# Designing a nanobody against a RelE/ParE family toxin

The target was a type II toxin-antitoxin system toxin of the RelE/ParE family, from Carbonactinospora thermoautotrophica, or possibly one domain of that protein. The binder was a nanobody (VHH) of 120 residues.

Target sequence: MAYRIIFDPYADAVRKTLPLAAKVALRALLAALARDPTVVGRSVGGNPFHRSASFGKHGLVFYFDDMRQTITIKEIIWAK

Starting nanobody sequence: QVKLQQSGGGLVQPGGSLRLSCAASESISNVYSVGWYRQAPGNQRELVATIYGHSITDYADSVKGRFTISRDNAKNTVYLQMNNLEPGDTAVYYCNLKLLRPGGGFDDYWGQGTQVTVSS

This is the structural model for those sequences.
Amino acid sequence: MAYRIIFDPYADAVRKTLPLAAKVALRALLAALARDPTVVGRSVGGNPFHRSASFGKHGLVFYFDDMRQTITIKEIIWAK
Amino acid sequence: QVKLQQSGGGLVQPGGSLRLSCAASESISNVYSVGWYRQAPGNQRELVATIYGHSITDYADSVKGRFTISRDNAKNTVYLQMNNLEPGDTAVYYCNLKLLRPGGGFDDYWGQGTQVTVSS
Repeated sequence: MAYRIIFDPYADAVRKTLPLAAKVALRALLAALARDPTVVGRSVGGNPFHRSASFGKHGLVFYFDDMRQTITIKEIIWAK
Repeated sequence: QVKLQQSGGGLVQPGGSLRLSCAASESISNVYSVGWYRQAPGNQRELVATIYGHSITDYADSVKGRFTISRDNAKNTVYLQMNNLEPGDTAVYYCNLKLLRPGGGFDDYWGQGTQVTVSS
């Protein structure tokens, strides 16, 4: 039942540069996404497969839900 | 306060092309979205094209295959390349920027508008 989480190379690179507080908050978001990505985030535009979710004080993730229990993290933004 | 300065637009014949530009006064590297909307007289403003994050694009069905949104983060500029223009594309085009607010939510910023007219 848990979703598989994978990272696009760009998002993986950003993840590695996040400050500690952001990394902790991101890990909590990823755990929530793995349990049920539909409860945590929202769709972007009119596309049901592209979604976004907030983490921590300044964080945003864009992710793709392939509807086959895999979540691909496309973008990670930490605004401050 | 982010300011958006639009350029481009004008009068073009059907089948022609135009490129719209929207220069932001601040960095656009960490925005929620950048996009283009349009409004013809008597109609509601409608979404044309959006980039979410740095690369996730979405287009209105009516412009797919003809319009391309892009961005240049070094120039803080968003572009809309419009090809195979039709009279139905006649409208005022607005660029939009959504910045992520601390604690969630977005601040919306709009450009001043650029007229595009497609006519014989």

The site lay mainly on the target's strands, which supplied the hydrophobic V44, L60, F62 and I77 alongside the polar H50, K74 and E75. Around them were loops carrying G45, G46, K57, H58, A79 and K80, and a helix carrying Y10. Residues are numbered sequentially along each chain, without an antibody numbering scheme.

Every structure and every effect on binding described here came from computer prediction, and none was measured. Each design was made from, and compared with, the best one so far, called the incumbent. The first incumbent was the starting nanobody, which could not be placed reliably on the target.

## 1. L100E

The mutation L100E, in the nanobody's CDR3, was predicted to be neutral. It exchanged a hydrophobic side chain for a negatively charged one, but the complex was poorly defined with either. Such a tie said little about what the position preferred, and the starting sequence was kept.

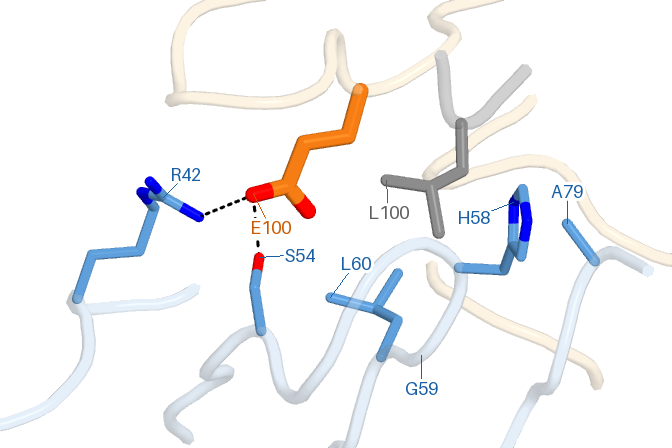
Close-up of L100E with target R42, H58, L60 and A79, showing the old side chain in gray, the new one in orange and target residues in blue. Throughout, dashed lines are the polar contacts of just the one model drawn; the discussion ignores those that don't recur across predictions.

## 2. Y32L+S55R

Y32L+S55R came out behind in the prediction. CDR1 traded an aromatic ring for a smaller aliphatic group, while CDR2 gained a long, positively charged side chain. With no trustworthy binding mode before or after, contacts could not explain the loss, and the pair was dropped.

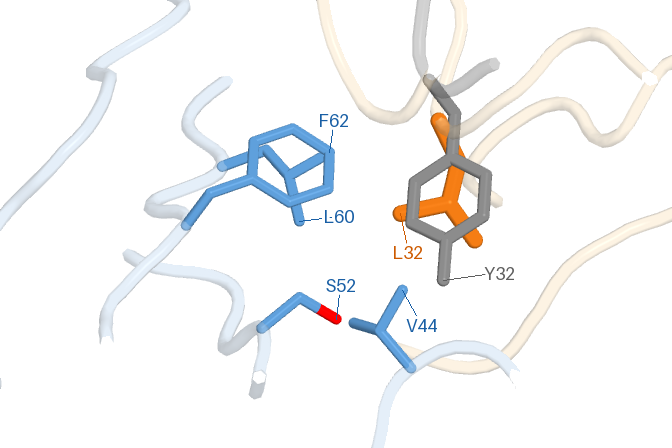
Close-up of Y32L with target V44, S52, L60 and F62.

## 3. Y32W+G53R

Y32W+G53R was inferior to the incumbent by the score. Both mutations added bulk, and the CDR2 change also replaced a flexible glycine with a charged residue. The nanobody's placement remained uncertain, so neither mutation could be singled out, and neither was kept.

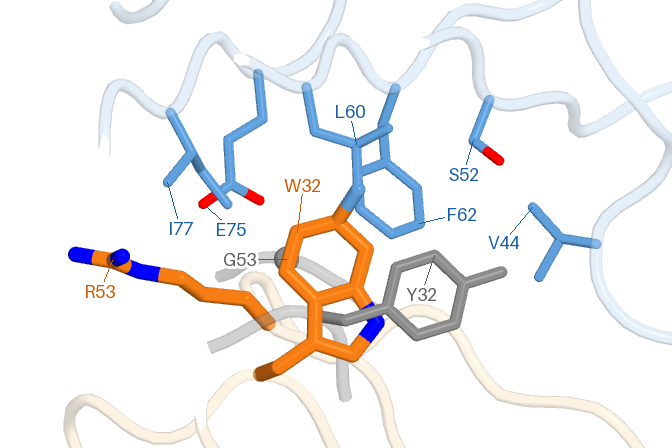
Close-up of Y32W+G53R with target V44, L60, F62, E75 and I77.

## 4. V31E+Y52W

The result of V31E+Y52W was a predicted loss. This design put a negative charge in CDR1 and a larger ring system in CDR2. It yielded no dependable structure from which to read a cause, and the incumbent stood.

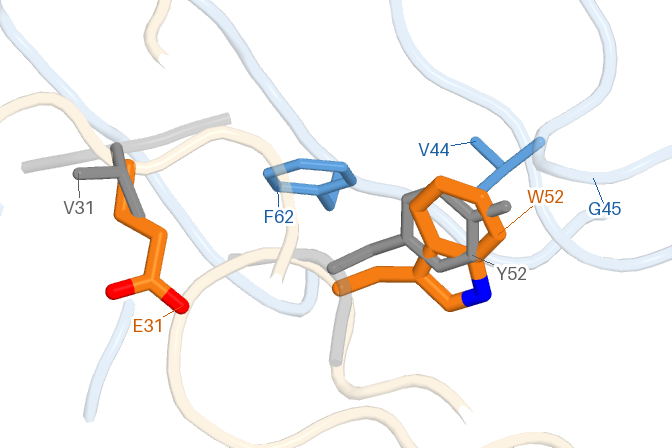
Close-up of V31E+Y52W with target V44, G45 and F62.

## 5. Y32F+Y52L

Y32F+Y52L was predicted to be deleterious. Both tyrosines, one in CDR1 and one in CDR2, lost their hydroxyl groups, and position 52 lost its ring as well. Making the two side chains more hydrophobic did not settle the nanobody on the target, and the design was set aside without a structural explanation.

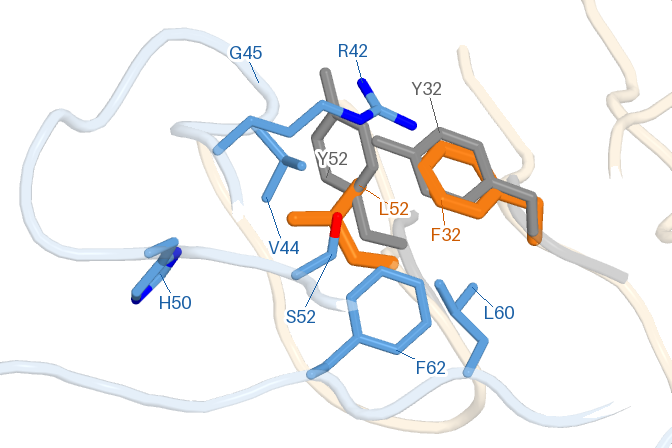
Close-up of Y32F+Y52L with target V44, G45, H50, L60 and F62.

## 6. H54A

H54A, in CDR2, left the score about where it was. The histidine had had no reliable placement, whereas the alanine was modelled with a backbone hydrogen bond to target E75. A bond made through the main chain needs no particular side chain, so it was no evidence of a preference for alanine. The incumbent kept H54.

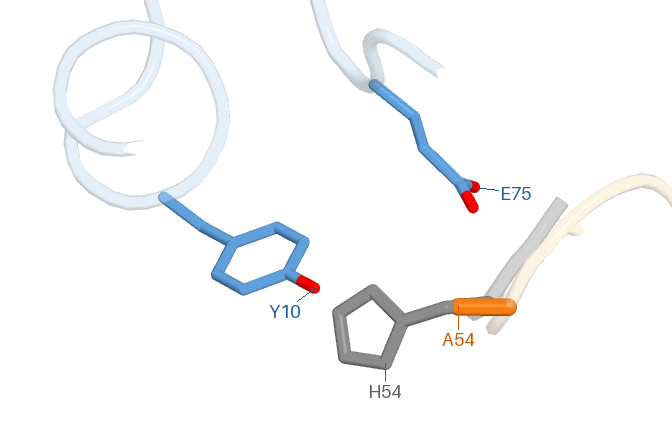
Close-up of H54A with target Y10 and E75.

## 7. Y52E+L100N

Y52E+L100N was predicted to destabilize the complex. An aromatic residue in CDR2 became acidic, and a leucine in CDR3 became a polar amide. Both changes removed surface that could be buried against a partner, but the binding mode was too uncertain to show whether that was the cause. Both were discarded.

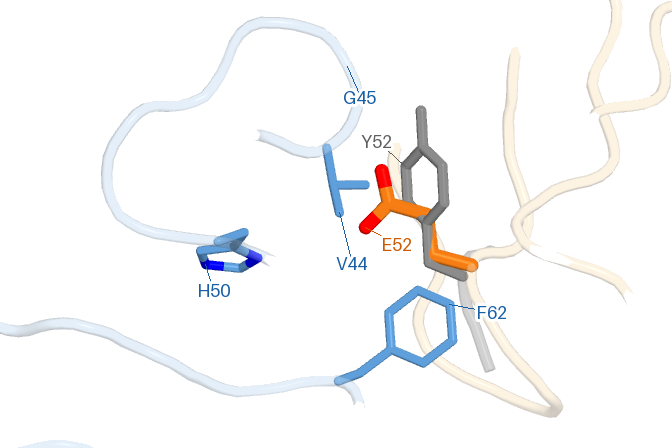
Close-up of Y52E with target V44, G45, H50 and F62.

## 8. I56V

With I56V, the nanobody came out behind in the prediction. This CDR2 mutation removed just one carbon from a branched hydrophobic side chain. Because it was made alone, the comparison favored isoleucine at this position, although neither structure was reliable enough to say why. I56 stayed.

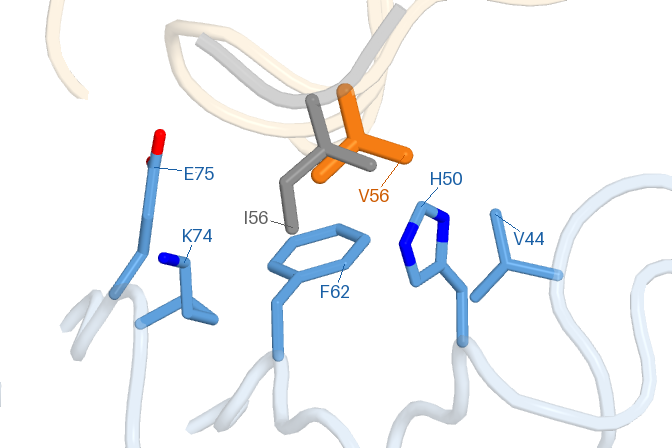
Close-up of I56V with target V44, H50, F62, K74 and E75.

## 9. I28N+Y52F

I28N+Y52F brought a large predicted gain. Where the incumbent had no settled binding mode, the new design laid F52 of CDR2 against target V44, G45 and F62. N28, in CDR1, made no consistent contact with the target.

Phenylalanine plausibly suited this patch: a glycine leaves room for a flat ring, valine and phenylalanine offer nonpolar surface, and there is no tyrosine hydroxyl in need of a partner. The earlier tryptophan, leucine and glutamate at position 52 were consistent with a need for this size and shape, though each had come with a second mutation. N28 might also have acted indirectly on its loop, so the credit belonged to the pair. This design became the incumbent.

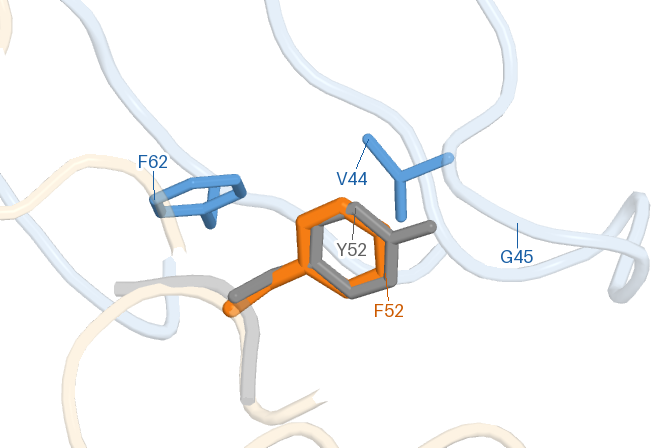
Close-up of Y52F with target V44, G45 and F62.

## 10. G104L

G104L, in CDR3, was predicted to stabilize the complex. The glycine had only grazed target K57, while the leucine rested against K57, H58 and G59. Even polar residues offer surface to a hydrophobic group, such as the carbon chain of a lysine or the face of a histidine ring. The leucine probably helped by reaching that surface, and it was carried forward in the new incumbent.

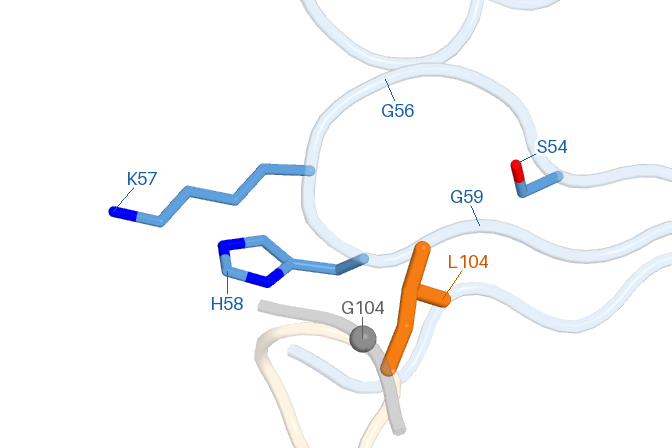
Close-up of G104L with target K57, H58 and G59.

## 11. L104V

L104V fell far behind the incumbent in the prediction. Valine kept none of the leucine's steady contacts with target K57, H58 and G59, and the nanobody's N30 also lost its contact with target I77.

Hydrophobicity alone was evidently not enough. Valine is shorter and branches next to the backbone, so it may have both fallen short of the target and constrained CDR3 in a way that glycine and leucine did not. L104 was retained.

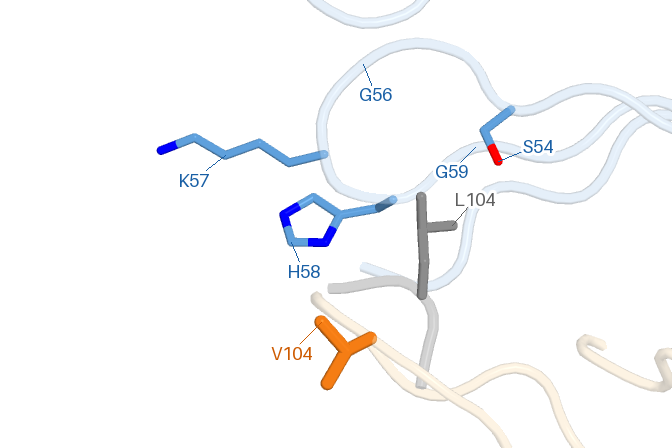
Close-up of L104V with target K57, H58 and G59.

## 12. T57I+F106V

T57I+F106V was superior by the score. Position 57, in CDR2, only brushed target H50 as either threonine or isoleucine, and position 106, in CDR3, had no persistent target contact before or after.

The differences appeared elsewhere. The nanobody's L100 gained contact with target L60, while its L100 and P102 both lost contact with target A79. A shift of CDR3 toward a larger hydrophobic partner was a possible reason for the gain, but the mutated residues' own contacts did not explain it, and their effects could not be separated. Both entered the incumbent.

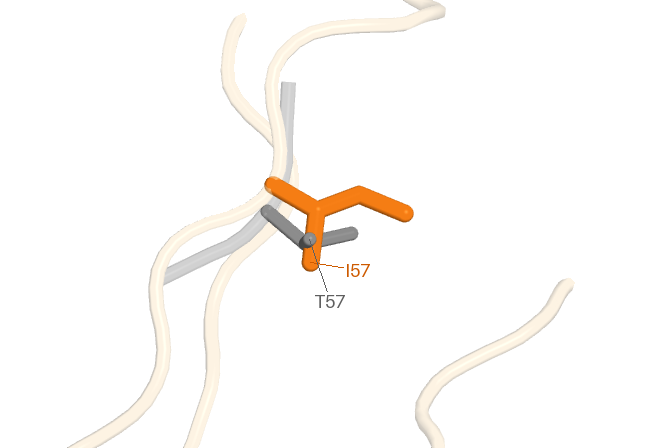
Close-up of T57I, with no target residue near enough to be drawn.

## 13. G53F

G53F was predicted to be strongly deleterious. The CDR2 glycine had been in light contact with target F62 and E75, and with phenylalanine in its place the complex no longer had a reliable arrangement.

Light contact need not mean spare room. There may have been no space for a ring, or the loop may have needed a backbone shape that favors glycine. Either reading also fitted the earlier loss with the pair containing G53R. The glycine stayed.

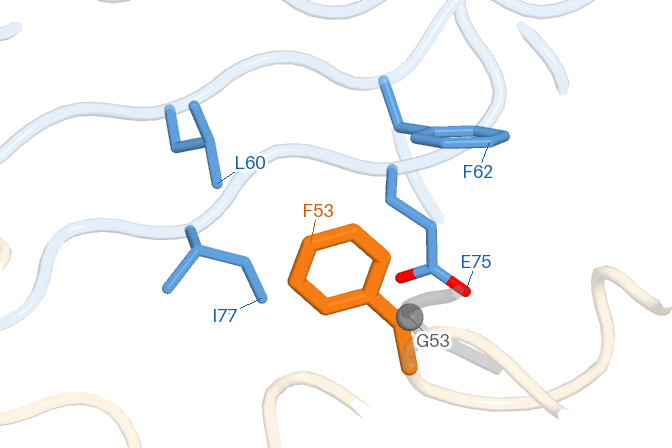
Close-up of G53F with target L60, F62, E75 and I77.

## 14. R101L

R101L made no appreciable difference in the prediction. Arginine and leucine alike made only glancing contact with target A79, although the neighboring L100 in CDR3 regained its contact with that residue. Since removing a charge mattered so little, position 101 appeared to be peripheral. The incumbent kept its arginine.

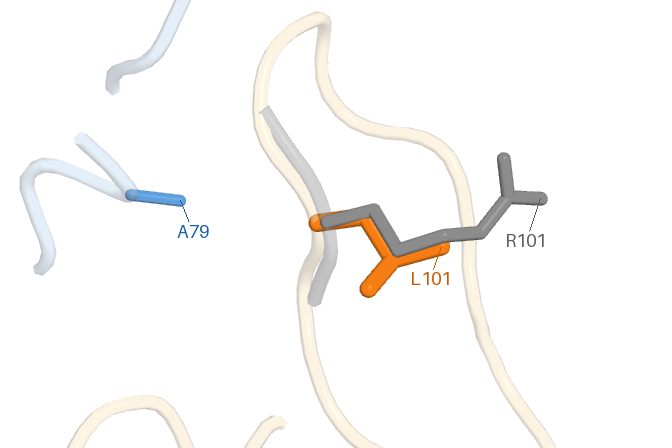
Close-up of R101L with target A79.

## 15. H54V+P102T

For H54V+P102T, the predicted loss was large. In CDR2, valine preserved the histidine's contacts with target Y10 and E75 and the backbone hydrogen bond to E75, but it could not make the side-chain hydrogen bond to that glutamate. In CDR3, proline had lightly touched target H58, A79 and K80, whereas threonine lay against K80. The nanobody's L100 gained contact with target A79, and its N30 lost it.

Leaving the carboxylate without its histidine partner could have been costly, as could losing the proline's rigidity. H54A had been neutral, but in a poorly placed nanobody that may have had no such bond to lose. The cause remained unresolved, and neither mutation was kept.

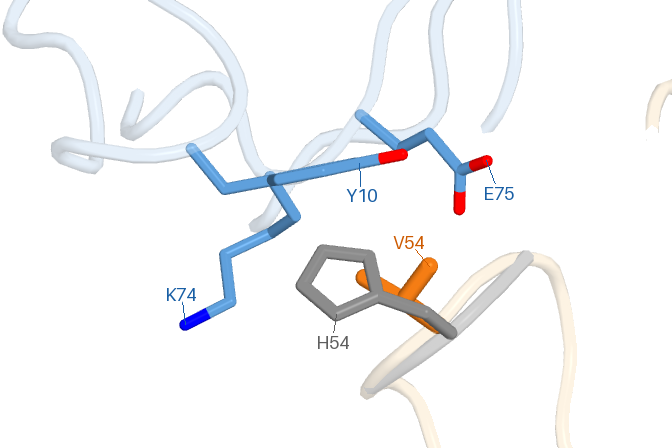
Close-up of H54V with target Y10, K74 and E75.

## 16. Y32W+D58N

Y32W+D58N was predicted to destabilize the complex greatly. In CDR1, tryptophan met the same target residues as tyrosine had, L60 and F62. In CDR2, D58 had lain against target G45 and formed a hydrogen bond with the backbone of G46, while N58 bonded instead to the backbone of target V44 and to H50. The nanobody's L100 and P102 both regained contact with target A79.

A carboxylate is a good acceptor for a backbone NH, and the amide's new bonds may have been poor substitutes. Alternatively, the larger ring at position 32 may have fitted less well. The design could not distinguish these causes and was dropped.

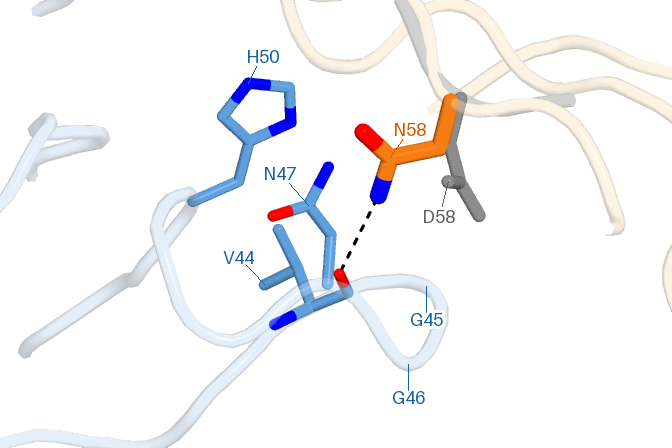
Close-up of D58N with target V44, G45, G46, N47 and H50.

## What this target wants from a binder

The best design overall was design 12, which carried I28N+Y52F+T57I+G104L+F106V. It came out far ahead of the start in the prediction and had a confidently modelled interface.

Final nanobody sequence: QVKLQQSGGGLVQPGGSLRLSCAASESNSNVYSVGWYRQAPGNQRELVATIFGHSIIDYADSVKGRFTISRDNAKNTVYLQMNNLEPGDTAVYYCNLKLLRPGLGVDDYWGQGTQVTVSS

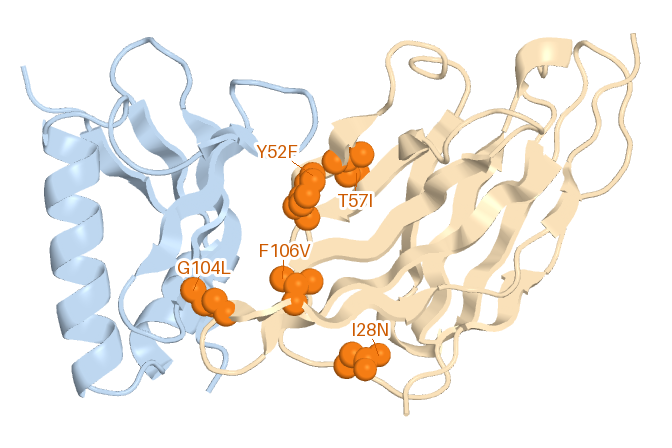
The whole final complex, with the target in pale blue, the binder in pale orange and the side chains that differ from the start as orange spheres.

The predictions favored aromatic and aliphatic side chains over the target's strands. The nanobody's F52 covered target V44, G45 and F62, and its Y32 covered L60 and F62. Its I56 lay against target H50, F62 and K74, and its L100 against L60 and I77. At position 104, the predictions preferred the reach of leucine, which in this design met target H58 and G59.

Polar groups completed the modelled interface. The nanobody's H54 lay against target Y10 and bonded to E75 through both side chain and backbone. Its D58 bonded to the backbone of target G46, its G103 backbone bonded to target H58, and its N30 rested on target I77 and A79.

The clearest things to avoid, by the predictions, were a bulky ring in place of G53 and shortening L104 or I56 to valine. Replacing Y32, H54, D58 or P102 also looked risky, although those losses came only from paired mutations. Overall, the predictions favored well-fitted hydrophobic side chains around target L60 and F62, with hydrogen-bonding partners preserved for E75 and the G46 backbone.